# Side-chain replacements in a minibinder against RelE

The target is the addiction module toxin RelE from Acidobacteriota.

Target sequence: MEIVWSPLARARLREIRAYIALDDPEAAERLATRLVAMVEALRLHPYLGRAGTEPGVRELVIGGTPYIVLYRVRGKRVTILTLQHGAQRKEP

Starting binder, the initial baseline: EEEEEEEEEEEEDDELYGRLVNKQFNQLFDTFEDMMSKVKKGGGGSKKAKKRMKRVRKVFKAMMKEYAEIRKEIRREIRRFRRRRR

In silico complex, binder last:
């Protein structure tokens, strides 16, 4: 399987790293390392995540964090679409 | 051949991706406010806070530029599909 990171997913990872790094730069890098490692596991296990709400979109929960990887499998390609904060709600 | 089905899937994929891009772009200002709020609540003196706020503004500017480029590109691709429907 080929892992392709969309421009949006790359931008989201940078954003999330910057957000966490304000308080704990080492935690930001640990999260980034773990997230990339779990995404790499999709190379061998492309259906490791759960089916998402959109057709063809899957969700890989990053254990121990509130982050979810949204991805798609097409043929021999896994495309990382974006990264979501699973519990984030914008309450008024 | 299955190339026609792949083109239809590509169009649907681009439209979904475009929705995700727009969602994240709209949320970027909320992320910036959260970061600024964290800096203000963290304390440690106004000099330390000013330095952290400067870093937050620099990061936000870079992210705005990057998301704007991403949104521009996907909007162009979606317009390409819409023209073929004419």
């Amino acid at each position: 399987m080929e892992i392709v990171w969309s421009p949006l997913a790359r931008a989201r990872l940078r954003e999330i790293r910057a957000y966490i790094a304000l308080d704990d730069p080492e935690a930001a890098e640990r999260l980034a390392t773990r997230l990339v490692a779990m995404v790499e596991a999709l190379r061998l296990h492309p259906y490791l995540g759960r089916a998402g709400t959109e057709p063809g979109v899957r969700e890989l929960v990053i254990g121990g964090t509130p982050y979810i990887v949204l991805y798609r499998v097409r043929g021999k390609r896994v495309t990382i679409l974006t990264l979501q904060h699973g519990a984030q709600r914008k309450e008024p | 051949e299955e190339e026609e089905e792949e083109e239809e899937e590509e169009e649907e994929d681009d439209e979904l991706y475009g929705r995700l891009v727009n969602k994240q772009f709209n949320q970027l200002f909320d992320t910036f406010e959260d970061m600024m709020s964290k800096v203000k609540k963290g304390g440690g003196g106004s000099k330390k806070a000013k330095k952290r706020m400067k870093r937050v503004r620099k990061v936000f500017k870079a992210m705005m530029k990057e998301y704007a480029e991403i949104r521009k590109e996907i909007r162009r691709e979606i317009r390409r599909f819409r023209r073929r429907r004419r």

All structures and binding effects are computed rather than measured, and may be mistaken.

## Step 1. L28V+M35L+E66I

In the binder's first helix, Leu28 grazes target Glu15, and Met35 rests on target Ala18, Tyr19 and Leu22. In its second helix, Glu66 contacts target Ala11 and forms a salt bridge with target Arg14. For binding to the target, these replacements are predicted to be strongly detrimental. No reliable complex emerges, and the baseline stays. Losing the charge pair or methionine's reach could contribute.

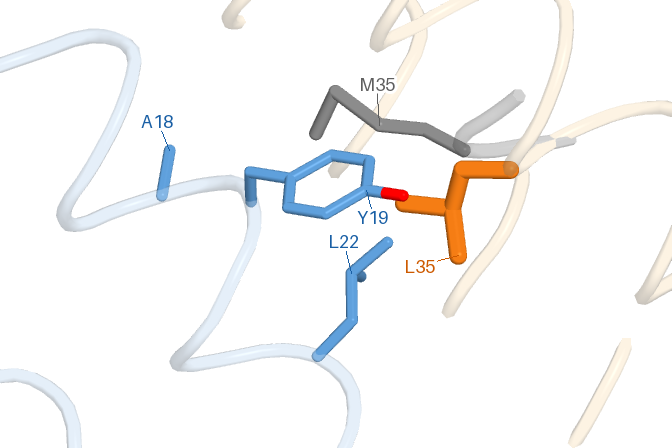
M35L, overlaid on the baseline pose, beside target Ala18, Tyr19 and Leu22, with the old side chain gray, the new one orange and target residues blue. Here and below, any dashes link polar atoms that lie close in one sampled model; the description keeps to bonds found in a majority of the models.

## Step 2. Q24I+D34N+K38L

Binder Gln24 lies against target Leu8 and Arg12, hydrogen-bonding to the latter. Binder Asp34 and Lys38 contact target Tyr19, and Lys38 pairs with target Asp23. The variant is likely a far poorer binder than the baseline and is dropped. Ile24 and Leu38 keep their packing but lose the polar bonds, while Asn34 loses steady contact. Binder Thr31 also releases target Glu15. The depleted polar network plausibly explains the decline.

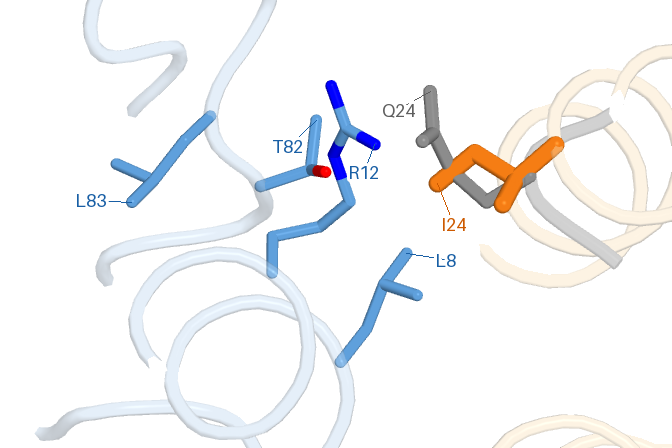
Q24I with target Leu8, Arg12, Thr82 and Leu83.

## Step 3. L16I+Q27N+T31K

Along the binder's first helix, Leu16 contacts target Glu54, Gln27 has no steady partner, and Thr31 hydrogen-bonds to target Glu15. Introduced into the binder, these replacements give a predicted affinity that is improved, and the variant becomes the baseline.

Ile16 touches both Glu54 and Pro55 in a target loop, Lys31 meets target Lys90, and Asn27 remains free. Binder Gln24 now hydrogen-bonds to target Glu15, Asp13 gains a backbone hydrogen bond with target Arg72, and Arg55 reaches target Leu22, while binder Met35 and Lys38 lose some packing. A modest reseating may underlie the gain, which cannot be assigned to one replacement.

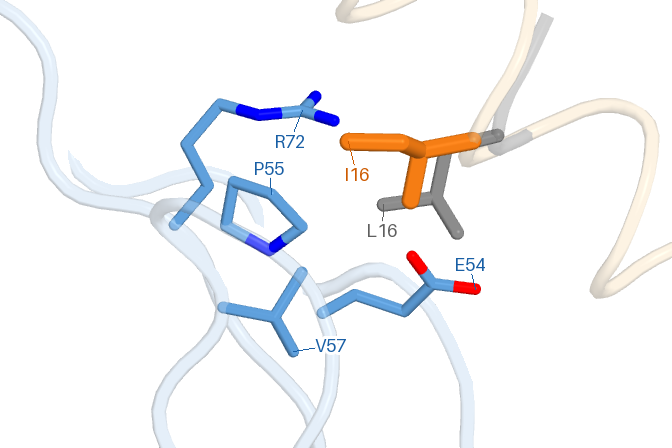
L16I with target Glu54, Pro55, Val57 and Arg72.

## Step 4. E9D+Q24H+V59M

Binder Glu9 forms a salt bridge with target Arg74. Binder Gln24 contacts target Leu8, Arg12 and Glu15, and Val59, in the second helix, sits on target Ala18. In this variant, the modelled bond with the target is much weaker than in the baseline, which is retained. The binder finds no convincing placement. Aspartate may fall short of the arginine, or histidine and methionine may crowd their sites.

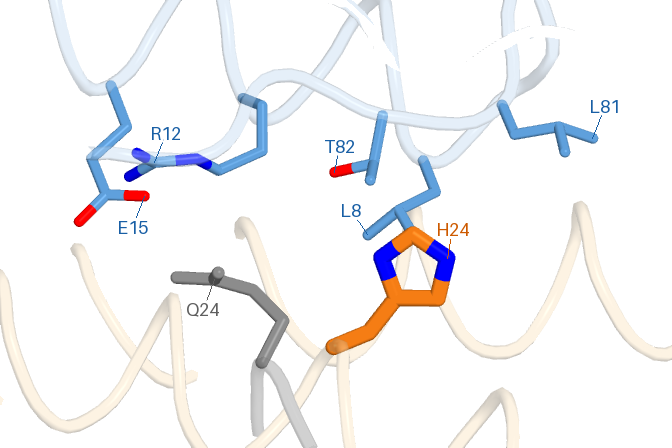
Q24H, overlaid on the baseline pose, with target Leu8, Arg12, Glu15, Leu81 and Thr82.

## Step 5. R19Q+R55A+V59L

Binder Arg19 pairs with target Glu54, while binder Arg55 and Val59 cover target Leu22 and Ala18, respectively. The variant is annotated as sharply affinity-lowering in the prediction and is discarded. Its position on the target is unresolved. Glutamine cannot supply the positive charge, alanine offers little packing, and leucine adds bulk opposite Ala18, so each is a possible cause.

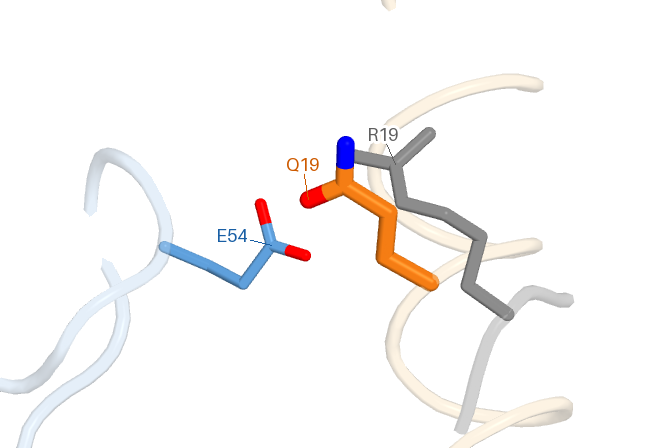
R19Q, overlaid on the baseline pose, with target Glu54.

## Step 6. R19Q+L28F+M63G

Binder Arg19 bridges to target Glu54, Leu28 brushes target Glu15, and Met63 lies across target Ala11 and Glu15. For binding, the combination is computed to be highly detrimental, leaving the baseline unchanged. No dependable pose is obtained. Besides the lost charge, glycine removes a packing side chain and tends to destabilize helices, which could loosen the binder's second helix.

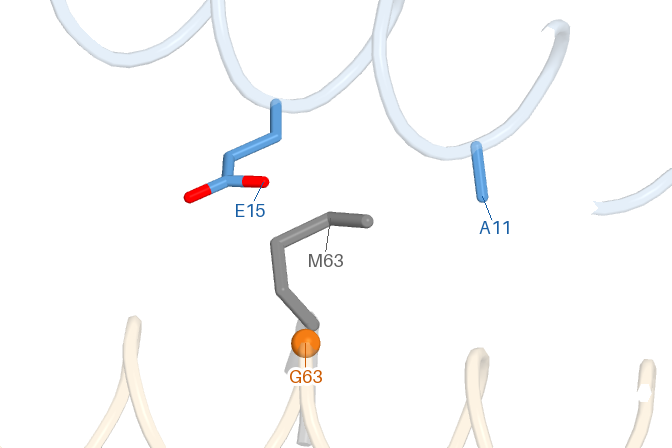
M63G, overlaid on the baseline pose, with target Ala11 and Glu15.

## Step 7. E1S+Q24A+V56Y

Glu1, at the binder's tip, makes no steady contact. Binder Gln24 packs against target Leu8 and Arg12 and hydrogen-bonds to target Glu15, while binder Val56 touches target Leu22. The variant is likely a better binder than the baseline and takes its place.

Tyr56 spans target Tyr19 and Leu22, which binder Lys31 and Arg52, respectively, now also contact. Ala24 only skims target Leu8 and Arg12, and Ser1 stays free. The aromatic ring may cover the hydrophobic patch more fully, and helix-favoring alanine may permit a closer fit, although neither effect is isolated.

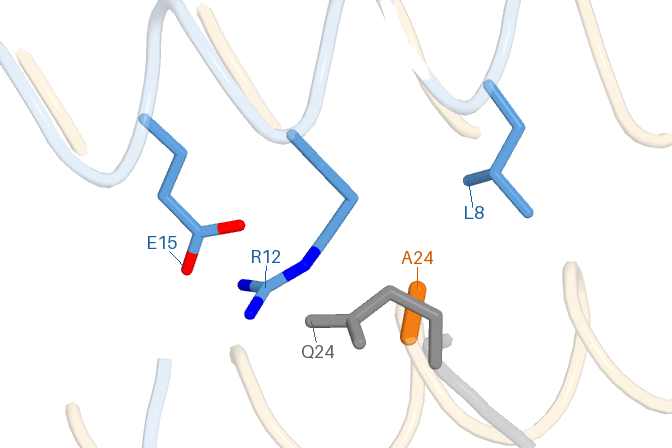
Q24A with target Leu8, Arg12 and Glu15.

## Step 8. K23R+D34R+V59I

Binder Lys23 lightly touches target Gln84 and Arg89, Asp34 lacks a steady partner, and Val59 rests on target Ala18. These replacements give a predicted affinity that is severely compromised, and they are not kept. No credible complex forms. This is the third larger residue at binder position 59 to accompany a decline, suggesting limited room, though the charge reversal at 34 could also matter.

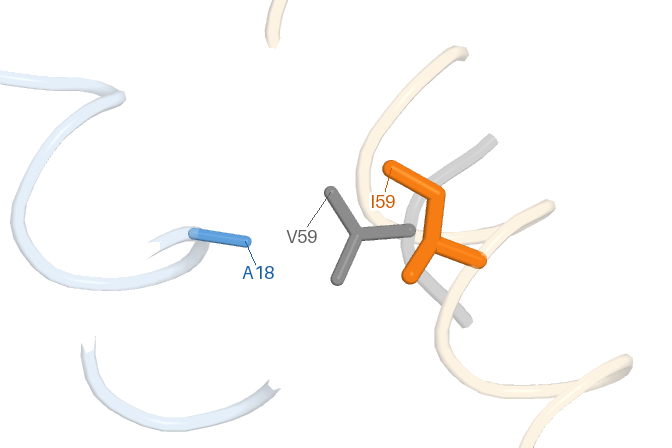
V59I, overlaid on the baseline pose, with target Ala18.

## Step 9. D13E+Y17L+K48A

Binder Asp13 bridges target Arg72 and Arg74. Binder Tyr17 contacts target Ser6 and Leu8 and hydrogen-bonds to the Leu8 backbone, whereas binder Lys48 has no steady partner. The predicted bond with the target is far weaker than in the baseline, which stands. The binding mode becomes uncertain. Leucine lacks tyrosine's ring and hydroxyl, and the longer glutamate may misplace the charge between the arginines.

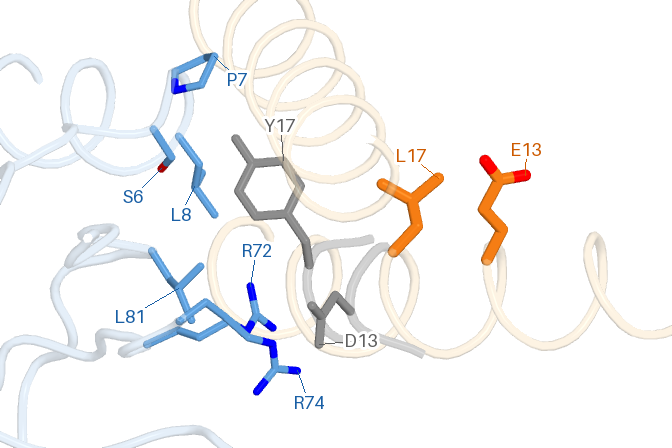
Y17L and D13E, overlaid on the baseline pose, with target Ser6, Pro7, Leu8, Arg72, Arg74 and Leu81.

## Step 10. I16H+Y17I+L20I

Binder Ile16 contacts target Glu54, Tyr17 engages target Ser6 and Leu8, and Leu20 lies on Leu81 and Thr82 in a target strand. The variant is annotated as strongly affinity-lowering by prediction and is set aside. It yields no trustworthy pose. Tyrosine's hydrogen bond is again unavailable, and two additional beta-branched residues may fit this stretch of helix poorly.

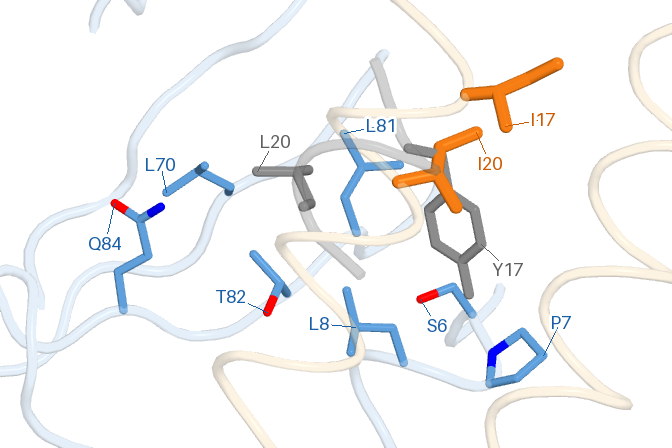
Y17I and L20I, overlaid on the baseline pose, with target Ser6, Pro7, Leu8, Leu70, Leu81, Thr82 and Gln84.

## Step 11. K23E+D30E+R55K

Binder Lys23 grazes target Gln84 and Arg89, and Asp30 has no steady contact. Binder Arg55 packs against target Leu22 and hydrogen-bonds to its backbone. For binding, these replacements are predicted to be roughly neutral, and the baseline is kept. Glu23 skims target Gln84, Glu30 remains free, and Lys55 only brushes target Leu22, while binder Leu20 gains target Leu70. Tolerance of a charge reversal and a lost hydrogen bond suggests that these positions are peripheral.

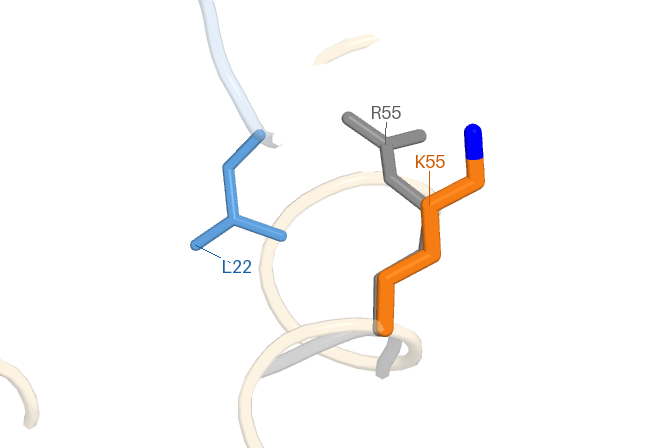
R55K with target Leu22.

## Step 12. D13Q+N27Y+Y67H

Binder Asp13 pairs with target Arg72 and Arg74, and Asn27 is unengaged. Binder Tyr67 covers target Leu8, Ala11 and Glu15, hydrogen-bonding to the last. The variant is likely a much poorer binder than the baseline and is not adopted. No well-defined complex results. Glutamine forfeits both salt bridges, and the shorter histidine may fail to span tyrosine's site.

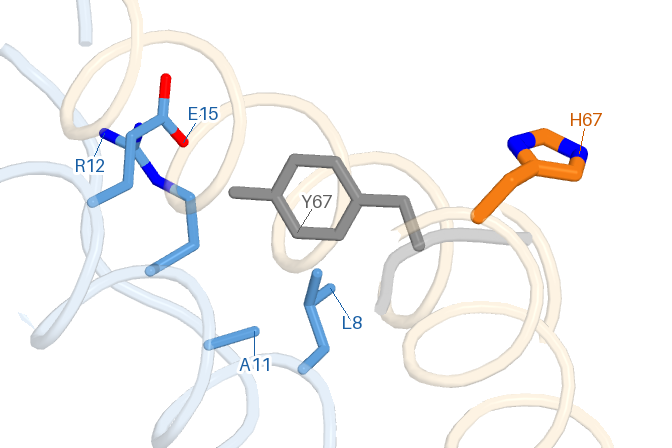
Y67H, overlaid on the baseline pose, with target Leu8, Ala11, Arg12 and Glu15.

## Step 13. E9N+A24V+E66I

Binder Glu9 and Glu66 form salt bridges with target Arg74 and Arg14, respectively, while binder Ala24 skims target Leu8 and Arg12. The replacements give a computed affinity that is greatly compromised, so the baseline persists. The binder cannot be placed reliably. Two charge pairs are removed together, and branched valine may suit position 24 poorly, as isoleucine may have in step 2.

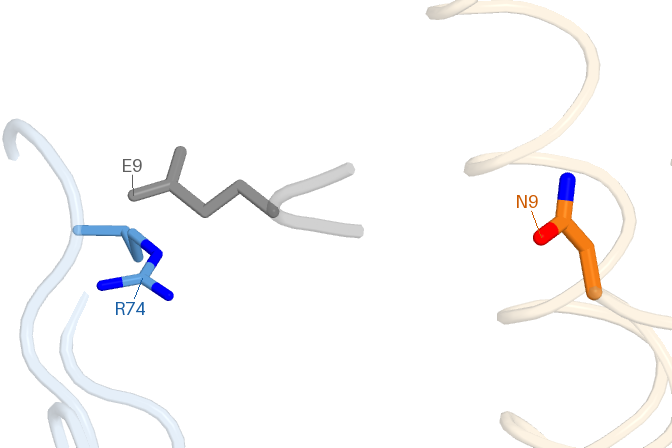
E9N, overlaid on the baseline pose, with target Arg74.

## Step 14. I16M+R52M+E66Q

Binder Ile16 touches target Glu54, Arg52 contacts target Leu22 and pairs with target Asp23, and Glu66 pairs with target Arg14. The modelled bond with the target is much weaker than in the baseline, and the variant is dropped. No stable placement is found. Neither salt bridge can survive, and flexible methionine may fit the target loop less well, but the causes cannot be separated.

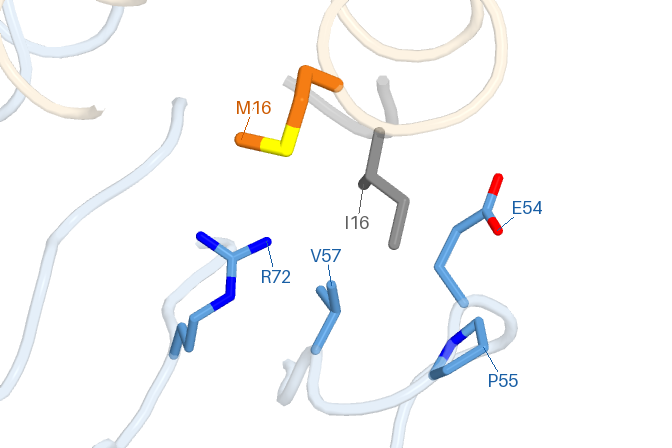
I16M, overlaid on the baseline pose, with target Glu54, Pro55, Val57 and Arg72.

## Step 15. Y56F+Y67F+I70V

In the binder's second helix, Tyr56 covers target Tyr19 and Leu22, Tyr67 contacts target Leu8, Ala11 and Glu15, and Ile70 meets target Pro7. The variant is annotated as sharply affinity-lowering in the model and is not retained. Its pose is unreliable. Only two hydroxyls and a methyl group are removed, and since the Tyr67 hydroxyl can bond to target Glu15, its loss is a plausible cause.

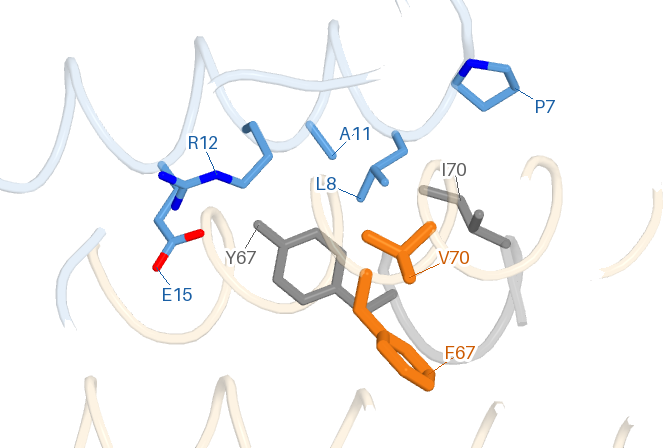
Y67F and I70V, overlaid on the baseline pose, with target Pro7, Leu8, Ala11, Arg12 and Glu15.

## Step 16. D30R+R55K+E66Q

Binder Asp30 is unengaged, Arg55 packs against and hydrogen-bonds to target Leu22, and Glu66 pairs with target Arg14. For binding, the combination is expected to be about neutral, and the baseline remains.

Gln66 hydrogen-bonds to target Arg14 and contacts target Ala11, Lys55 still packs against target Leu22, and Arg30 grazes target Arg89. Binder Lys31 leaves target Tyr19 and approaches the like-charged target Arg12. A neutral polar residue apparently suffices at 66, which points toward I16M or R52M in step 14.

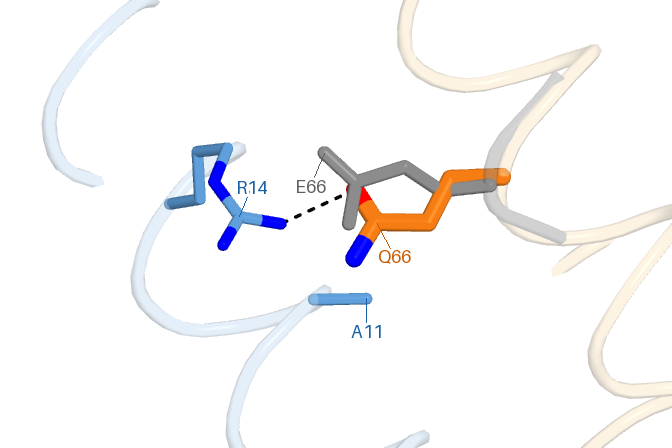
E66Q with target Ala11 and Arg14.

## Step 17. R19L+R55K+Y67M

Binder Arg19 pairs with target Glu54, Arg55 engages target Leu22, and Tyr67 lies on target Leu8 and Ala11 while bonding to target Glu15. The variant is likely a far poorer binder than the baseline, which is kept. No convincing complex appears. Because R55K is tolerated in steps 11 and 16, the lost salt bridge or tyrosine is the likelier cause.

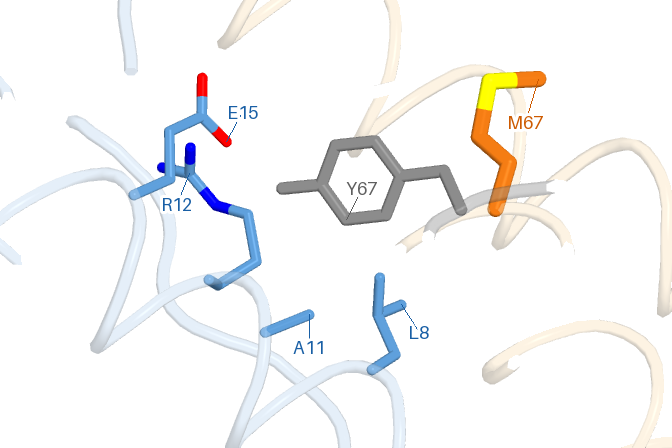
Y67M, overlaid on the baseline pose, with target Leu8, Ala11, Arg12 and Glu15.

## Resulting design and interface preferences

The best design, from step 7, carries E1S+L16I+Q24A+Q27N+T31K+V56Y. It is predicted to bind far better than the starting binder, through a confidently modelled interface.

Final sequence: SEEEEEEEEEEEDDEIYGRLVNKAFNNLFDKFEDMMSKVKKGGGGSKKAKKRMKRYRKVFKAMMKEYAEIRKEIRREIRRFRRRRR

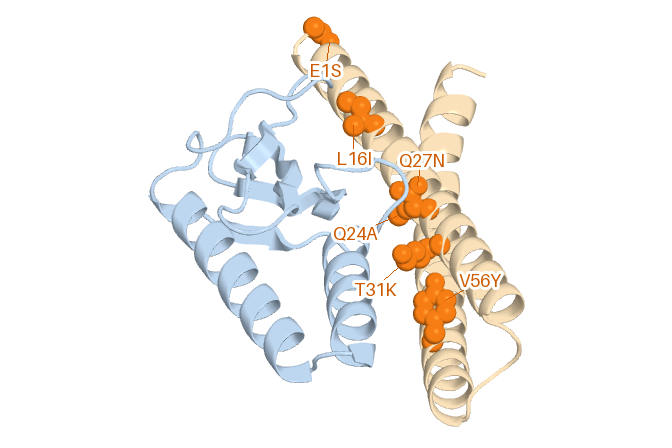
The final complex, with the target pale blue, the binder pale orange and side chains that differ from the start as orange spheres.

Because replacements are always combined, single-position preferences are inferences. On the binder's first helix, the predictions favor acidic Glu9 and Asp13 facing target Arg74 and Arg72, and basic Arg19 facing target Glu54. Tyr17 supplies packing and a hydrogen bond at target Leu8, while Ile16, Leu20 and Val21 provide aliphatic contact with target Glu54, Leu81 and Leu8, respectively. A small alanine suits position 24, and Lys31 packs against and hydrogen-bonds to target Tyr19.

On the second helix, they favor Arg52 opposite target Asp23, Tyr56 over target Tyr19 and Leu22, and compact Val59 against target Ala18. Met63 and Tyr67 cover target Ala11 and Glu15, and Ile70 meets target Pro7. Position 66 accepts glutamate or glutamine beside target Arg14, position 55 accepts arginine or lysine, and position 30 tolerates either charge.

The predictions argue against altering the charged binder residues at 9, 13, 19 and 52, replacing Tyr17 or Tyr67, enlarging Val59, or placing branched or ring-bearing side chains at 24.